# Mutating a minibinder against an Enterobacterales periplasmic protein

The target was a periplasmic protein from Enterobacterales.

Target sequence: MKFPTIVLGLSSFIFSGMTLAAETTMQPEAITSALNLNKEQKSELIKLHASAEQCMNNIDAGKYQPKLFLEMIKKGQVDDAVFTQQITIQNELHTQAAHCRITYYTSISNMLTKAQKQKLLEMYQKGQ

Starting minibinder sequence: QEYFSILDQDFYGMVAKRIAKKYGVPVPPISYISPEEEEELFELVFDPDADKETVEASLKAISSQ

Predicted starting complex, target first:
């Protein structure tokens, strides 16, 4: 599993931030309290989150066969045609996921006030 | 793009929750995700051969930061 991640070299466009863990992986509550979202913004955030989930669900990964990279390792031989095919598919999947992500961030930005955007920028500068 | 680190946590939290639901595993809390862990999460999303045990182990490892 780790070896396909190494082949993915391009995923470094994803950058980490820091928040202390809650029990859930859904972070709308963190954004809600950090930016003091009003009732209408909270309702819109729920809709935007659902849209982002649908965007990710629409990505078709059916052609992706990452086990083929492992098979090359087991054989000690790279099949250049298979490698090129599969790395191209992988890059297309990452592009589609990145598009879902930036679309979600842009929609969030469009519902924020100037003060909230300033707060978001301040959180980034503090490493948050 | 670098200004959205809390949004990155929210987005990848949603992705992790989706994967956990797909495989019937608990969603552990994720407060921080390194670039390497983001790559691992995406591989779980897109790997058609992933199984429940692998997904659960990977999500626990990601959450143990």
């Amino acid at each position: 599993m780790k070896f396909p991640t190494i082949v993915l070299g391009l995923s470094s466009f994803i950058f980490s931030g820091m928040t202390l863990a809650a029990e859930t992986t859904m972070q709308p509550e963190a954004i809600t309290s950090a930016l003091n979202l009003n009732k209408e913004q909270k309702s819109e955030l729920i809709k935007l989150h659902a849209s982002a989930e649908q965007c990710m669900n629409n990505i078709d990964a059916g052609k992706y066969q990452p086990k083929l990279f492992l098979e090359m390792i087991k054989k000690g031989q790279v099949d250049d045609a298979v490698f090129t095919q599969q790395i191209t598919i992988q890059n297309e999947l990452h592009t589609q996921a990145a598009h879902c992500r930036i679309t979600y961030y842009t929609s969030i930005s469009n519902m924020l006030t100037k003060a909230q955007k300033q707060k978001l920028l301040e959180m980034y500068q503090k490493g948050q | 793009q670098e200004y959205f680190s809390i949004l990155d946590q929210d987005f990848y939290g949603m992705v992790a929750k989706r994967i956990a639901k797909k495989y019937g595993v608990p969603v552990p809390p994720i407060s921080y995700i390194s670039p390497e862990e983001e790559e691992e999460l995406f591989e779980l999303v897109f790997d058609p051969d992933a199984d429940k045990e692998t997904v659960e182990a990977s999500l626990k490892a990601i959450s143990s930061q």

All structures and outcomes described here were predicted by computation, and none was measured in an experiment.

## Glu2Asp and Lys17Arg

Predicted affinity following Glu2Asp and Lys17Arg turned out essentially unchanged. Both mutations lay in the binder's first helix, and both preserved charge. Asp2 only grazed target Tyr124, as the glutamate had, while Arg17 packed against target Gln27 in place of the lysine's faint contact with target Met26. The pose shifted, with contacts gained and lost elsewhere, and the starting design remained the parent sequence for the next step.

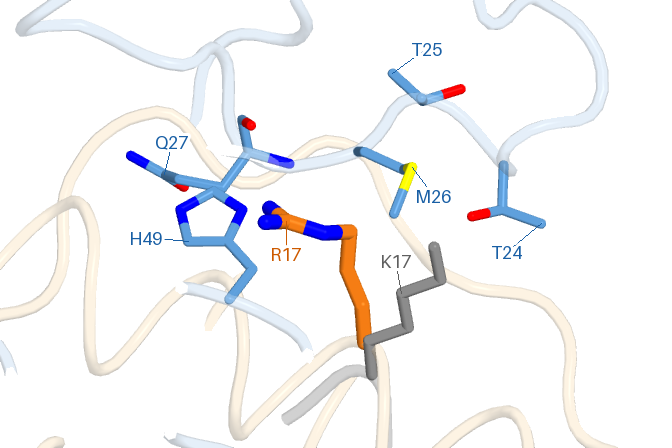
Lys17Arg near target Met26 and Gln27, with the old side chain in gray, the new one in orange and target residues in blue. The close-ups each come from a single predicted structure, whose polar contacts are dashed; the description keeps to bonds found in a majority of the models.

## Val45Asp

With Val45Asp, computed affinity fell far below that of the parent sequence. Val45, in the second helix, had only brushed target Met56, yet the variant could not be placed on the target with confidence. A carboxylate beside a methionine may have been costly to desolvate in this setting, although so slight a contact hardly explained so large a loss. The mutation was not kept.

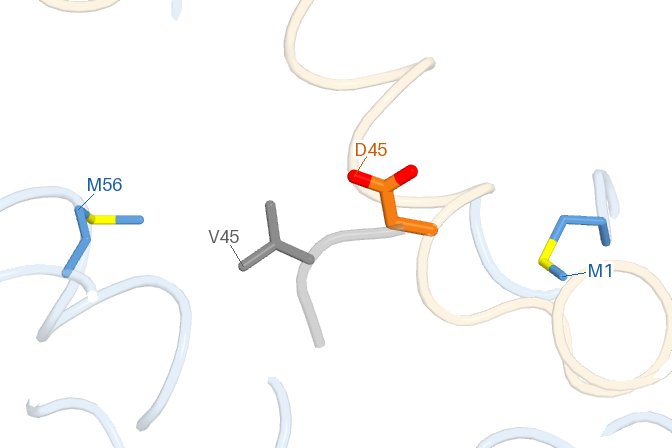
Val45Asp laid onto the parent's pose, with target Met1 and Met56.

## Glu2Pro and Pro28Gly

Glu2Pro with Pro28Gly weakened predicted affinity for the target. Binder Glu2 had made only glancing contact with target Tyr124, and Pro28, in a binder loop, had no consistent partner. The variant gave no reliable pose and was dropped. Proline restricts the backbone and glycine loosens it, so the cause may have been conformational, but neither mutation was tried alone.

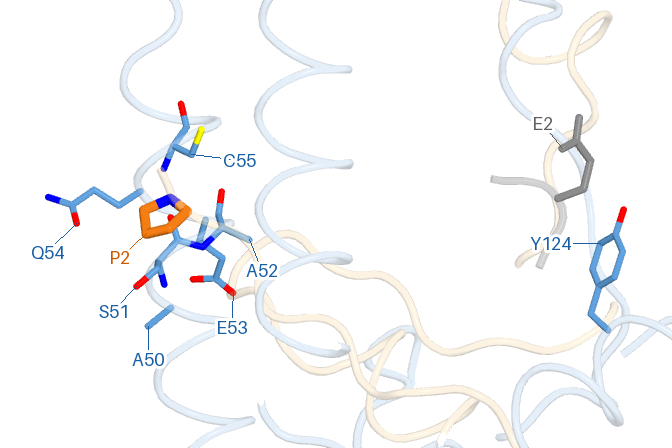
Glu2Pro laid onto the parent's pose, with target Tyr124 and the stretch from Ala50 to Cys55.

## Glu2Asp

Of the parent sequence and the Glu2Asp variant, neither was predicted to be the better binder. In a shifted pose, the shorter acid skimmed target Gly17, Met18 and Gly127 instead of Tyr124. The second helix picked up contacts, including a hydrogen bond from binder Glu39 to target His94, without a net benefit. Position 2 appeared peripheral to the interface, and the glutamate stayed.

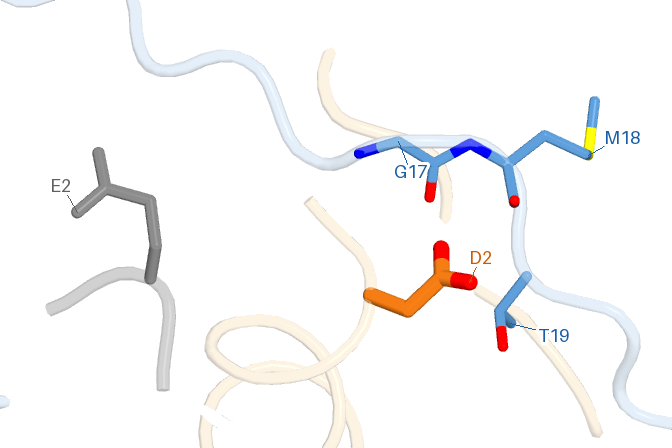
Glu2Asp near target Gly17, Met18 and Thr19, with the old binder laid onto the new pose.

## Met14Ile

Modelled affinity after Met14Ile came out about the same. From the first helix, Met14 had rested against target His49, Ala52 and Glu53. Isoleucine kept those partners and added target Tyr104, while binder Phe11 reached target Cys100. The patch seemed to accept a flexible or a branched hydrophobic side chain about equally, and the parent sequence was retained.

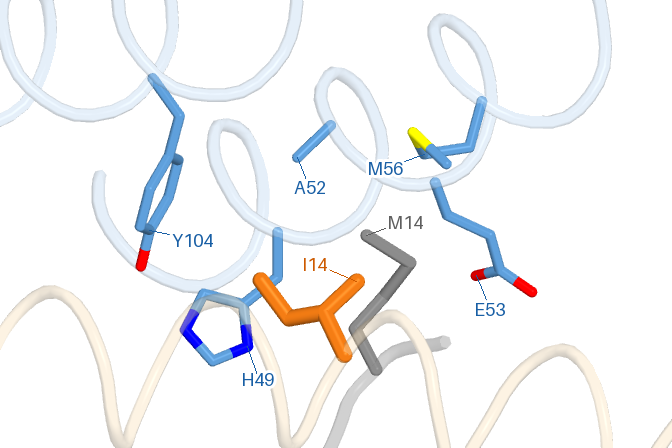
Met14Ile among target His49, Ala52, Glu53 and Tyr104.

## Gln9Met and Phe46Arg

With Gln9Met and Phe46Arg, expected affinity dropped sharply relative to the parent sequence. Gln9, in the first helix, had scarcely met target Gln27, whereas Phe46, in the second, had nestled against target Ile59, Ala61, Tyr64 and Leu93. No dependable complex emerged, and the pair was discarded. Putting a charge into that largely nonpolar patch was the likelier cause, though this step did not separate the two mutations.

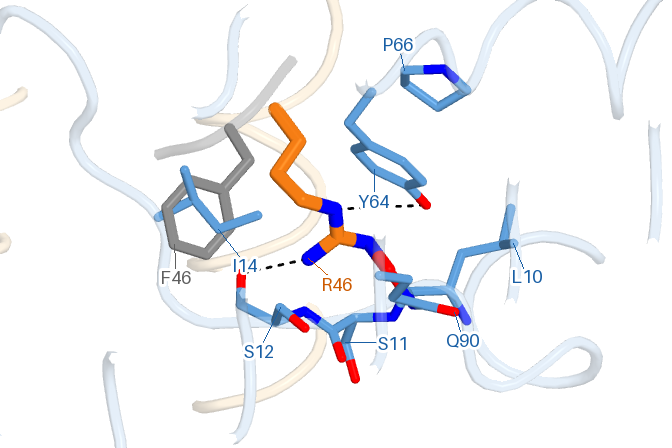
Phe46Arg with target Tyr64, Pro66 and Gln90.

## Glu43Met

Glu43Met left predicted affinity much as it was. Glu43, in the second helix, had hydrogen-bonded to target Tyr64 and Gln90 and leaned on the tyrosine. Methionine gave up those interactions and simply packed against Gln90. As the pose adjusted, binder Phe42 gained target Leu93 and binder Phe46 gained target Met56, which may have helped offset the lost bonds. The mutation was not carried forward.

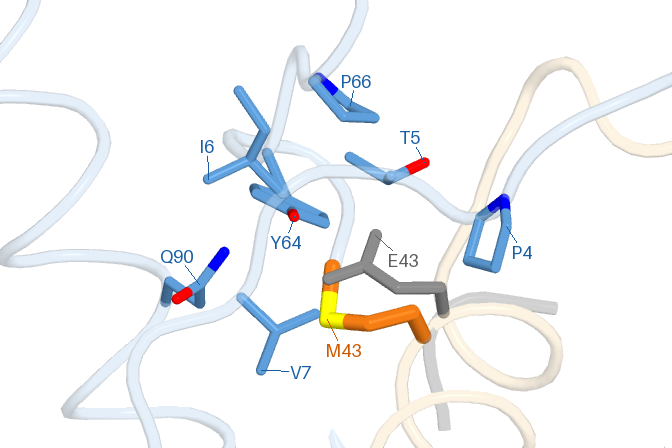
Glu43Met with target Val7, Tyr64, Pro66 and Gln90.

## Asp10Phe and Phe11Ile

Between the parent sequence and the variant carrying Asp10Phe and Phe11Ile, the parent was by far the better predicted binder. In the first helix, Asp10 had contacted target Ile31 and hydrogen-bonded to target Tyr104, while Phe11 had sat among target Met56, Arg101, Tyr104 and Tyr105. The pair replaced a hydrogen-bond acceptor with a bulky ring and took away the neighboring ring. Either change could have accounted for the lack of a convincing pose, and neither was kept.

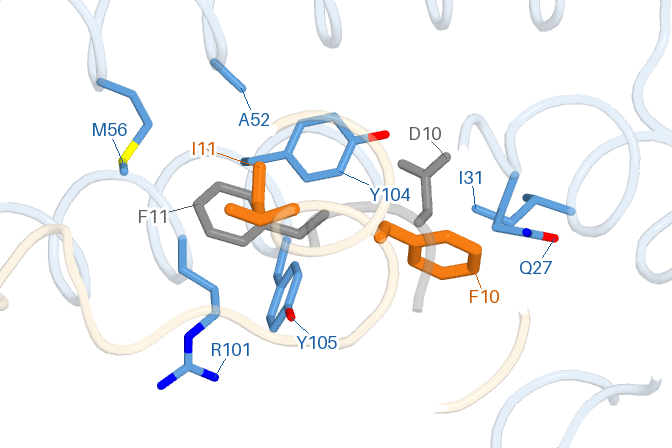
Asp10Phe and Phe11Ile laid onto the parent's pose, with target Ile31, Met56, Arg101, Tyr104 and Tyr105.

## Phe42Asp

Computed affinity following Phe42Asp proved roughly unchanged. The phenylalanine, in the second helix, had lain against target His94 and Ala97, and the aspartate instead formed a salt bridge with target Arg101. Binder Phe46 took up contact with Ala97 in the shifted pose. The new charge pair plausibly compensated for the missing ring, but the parent sequence stood.

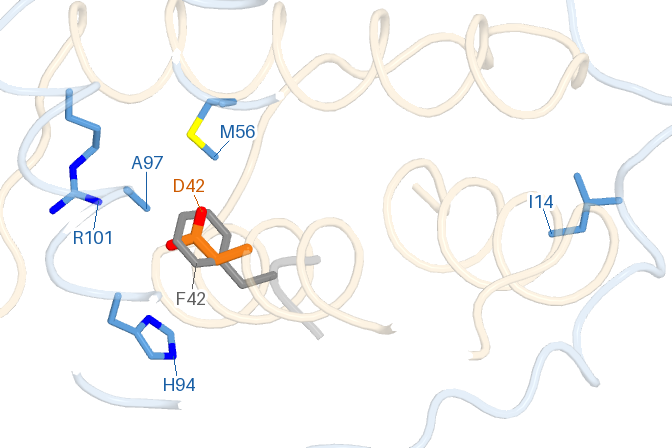
Phe42Asp beside target His94, Ala97 and Arg101.

## Phe11Ile

With Phe11Ile alone, predicted affinity was greatly diminished versus the parent sequence. No trustworthy pose was found, so this mutation was enough to do serious damage without Asp10Phe. Isoleucine is hydrophobic but shorter and branched near the backbone, and it probably could not span target Met56, Arg101, Tyr104 and Tyr105 as the flat ring had. The binder kept Phe11.

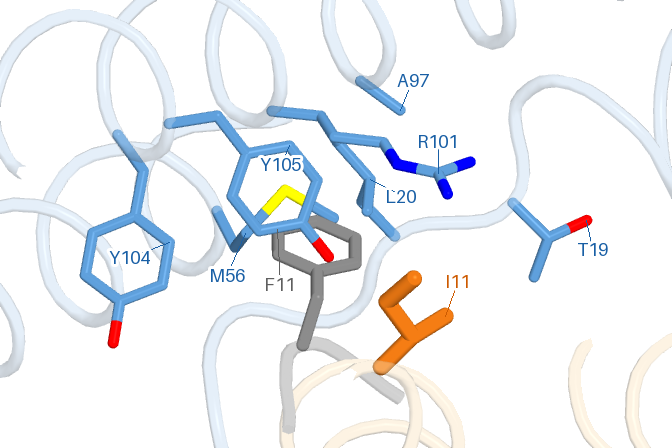
Phe11Ile with target Met56, Arg101, Tyr104 and Tyr105.

## Val15Gln

Val15Gln greatly improved modelled affinity for the target. Valine at this first-helix position had only just reached target Met56, whereas glutamine packed against it, presumably helped by its greater length, with an amide tip that could stay hydrated.

The pose also shifted. Binder Met14 gained target Tyr104, binder Glu39 hydrogen-bonded to target His94, binder Phe42 traded target Ala97 for Leu93, and binder Phe46 lost target Tyr64. The His94 and Leu93 contacts had also appeared in neutral steps, so they were unlikely to explain the gain by themselves. This variant became the parent sequence.

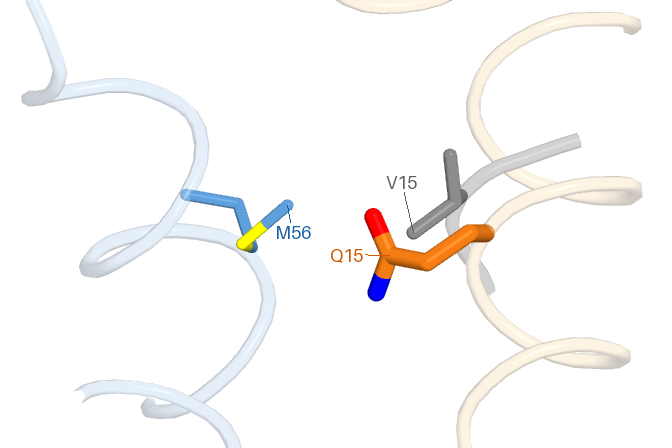
Val15Gln beside target Met56.

## Phe11Glu

Of the new parent sequence and its Phe11Glu variant, the parent was expected to bind far better. Binder Phe11 had been lying against target Met56, Arg101 and Tyr105, and with glutamate there the binding mode became uncertain. An acid might in principle have paired with Arg101, but the site appeared to need the ring's broad nonpolar face more than a countercharge. The mutation was set aside.

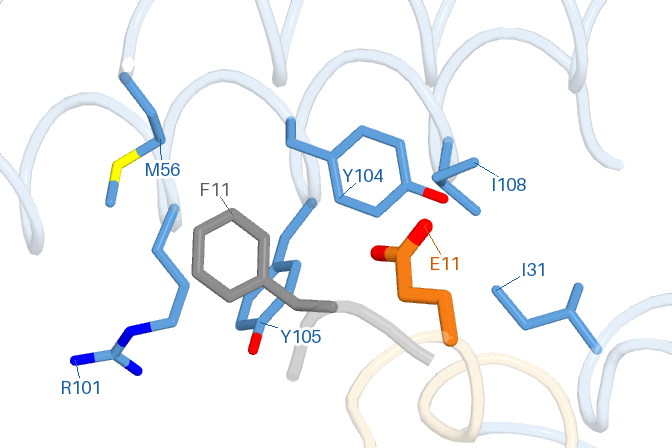
Phe11Glu laid onto the parent's pose, with target Met56, Arg101, Tyr104 and Tyr105.

## Val45Asp in the Gln15 background

Predicted affinity following Val45Asp, now made alongside Gln15, turned out higher. Like the valine, Asp45 only brushed target Met56, so its own contacts did not explain the result. In the adjusted pose, binder Arg18, Phe46 and Pro48 gained target Met56, Tyr64 and Pro66, respectively. The losses included the hydrogen bond from binder Glu43 to target Gln90.

The same mutation had been strongly unfavorable earlier, and the two backgrounds differed only at position 15. Since binder positions 15 and 45 both bordered target Met56, Gln15 may have altered the local environment or the seating of the helices enough to suit an aspartate. Asp45 joined Gln15 in the parent sequence.

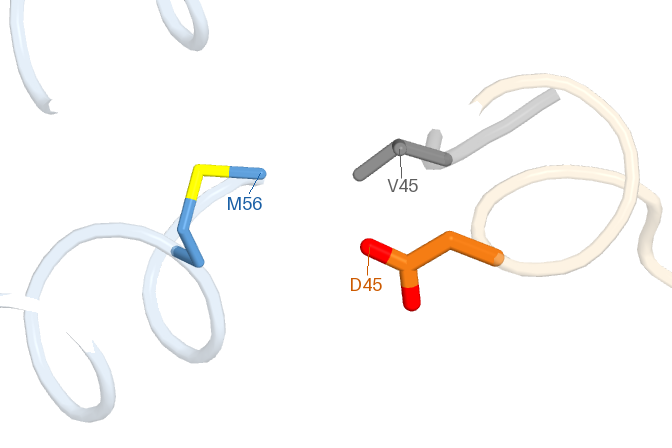
Val45Asp beside target Met56.

## Leu7Trp and Phe11Gln

With Leu7Trp and Phe11Gln, computed affinity fell steeply from that of the parent sequence. Binder Leu7 had fitted against target Ile31, Tyr105 and Leu120, one helical turn from Phe11 and its site at target Met56, Arg101, Tyr104 and Tyr105. The variant had no well-defined pose and was dropped. Tryptophan may have been too bulky, but the other replacements of Phe11 suggested that losing that ring could have been sufficient.

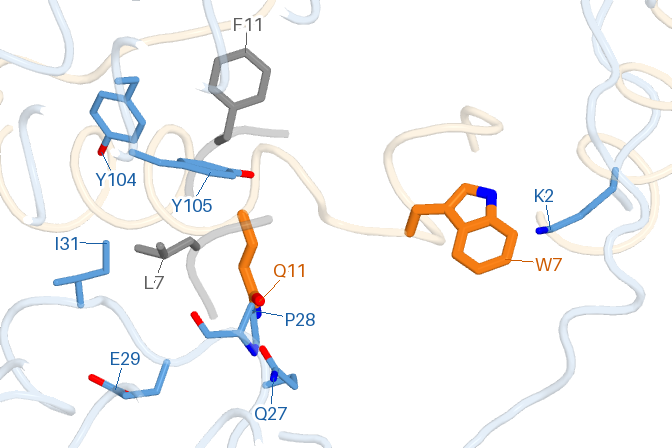
Leu7Trp and Phe11Gln laid onto the parent's pose, with target Pro28, Ile31, Tyr104 and Tyr105.

## Phe46Met and Ser58Thr

Phe46Met with Ser58Thr improved predicted affinity for the target. Met46 kept the ring's partners, target Ile59, Ala61, Tyr64 and Leu93, and its flexible chain may have conformed to them more easily. Position 58, in the binder's third helix, made no lasting target contact as either serine or threonine.

Elsewhere, binder Gln1, Phe42 and Glu43 gained packing with target Gly127, Ala97 and Tyr64, respectively, while binder Phe42 left target Gln90 and binder Pro48 left target Pro66. Neither mutation was tried alone, so the gain belonged to the pair, and both were carried forward.

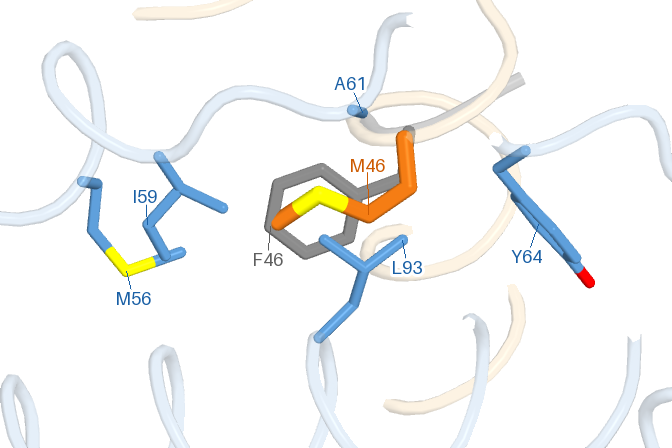
Phe46Met among target Ile59, Ala61, Tyr64 and Leu93.

## Tyr12Trp and Asp47Tyr

Between the parent sequence and the variant with Tyr12Trp and Asp47Tyr, the much stronger predicted binder was the parent. Tyr12, in the first helix, had both packed against and hydrogen-bonded to target Arg101. Asp47, in the loop after the second helix, had rested on target Pro66. Tryptophan lacks the tyrosine hydroxyl, and both mutations added bulk, so a lost bond or crowding was plausible. Without a reliable pose the cause stayed unresolved, and the pair was not kept.

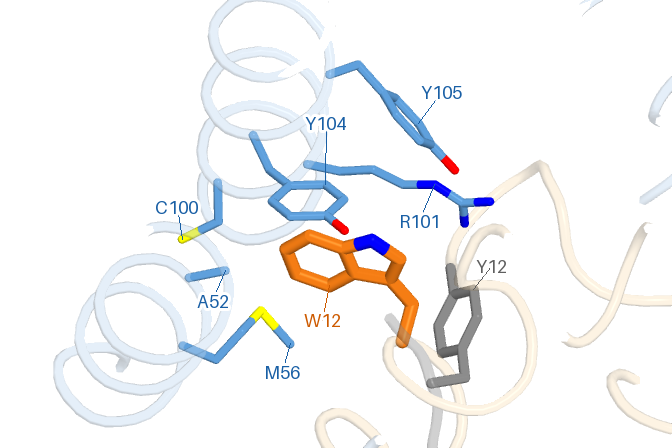
Tyr12Trp with target Met56, Arg101, Tyr104 and Tyr105.

## The design with Val15Gln, Val45Asp, Phe46Met and Ser58Thr

The best design of the series carried these four mutations. It was predicted to bind far better than the starting sequence, and its interface was modelled with confidence.

Final sequence: QEYFSILDQDFYGMQAKRIAKKYGVPVPPISYISPEEEEELFELDMDPDADKETVEATLKAISSQ

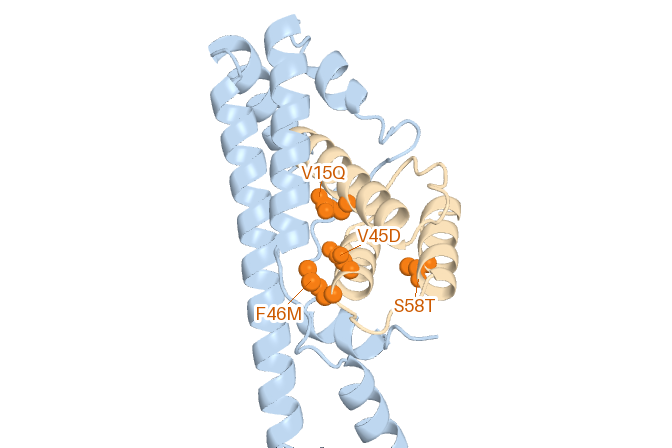
The whole final complex, with the target in pale blue, the binder in pale orange and the side chains that differ from the start as orange spheres.

## What the predictions favored for this target

The predictions favored a first helix anchored by an aromatic ring at position 11, set among target Met56, Arg101, Tyr104 and Tyr105. Hydrophobic side chains flanked it, with leucine at 7 and either methionine or isoleucine at 14, and glutamine at 15 reached target Met56. In the final model, binder Asp8 and Tyr12 held target Arg101, and binder Asp10 hydrogen-bonded to target His49 and Tyr104, although no single mutation tested those polar contacts.

On the second helix, the models favored a nonpolar residue at 46 against target Ile59, Ala61, Tyr64 and Leu93, with methionine doing best in the company of Thr58. Positions 42 and 43 were more forgiving, tolerating aspartate and methionine, respectively, in the starting background. Aspartate at 45 was favored only with Gln15 present.

The predictions argued most clearly against replacing Phe11, whether with a branched hydrophobic residue or a polar one, and against combining Asp45 with Val15. On the weaker evidence of paired mutations, they also discouraged arginine at 46, extra bulk at 7, 10, 12 or 47, and changes to backbone flexibility at 2 and 28.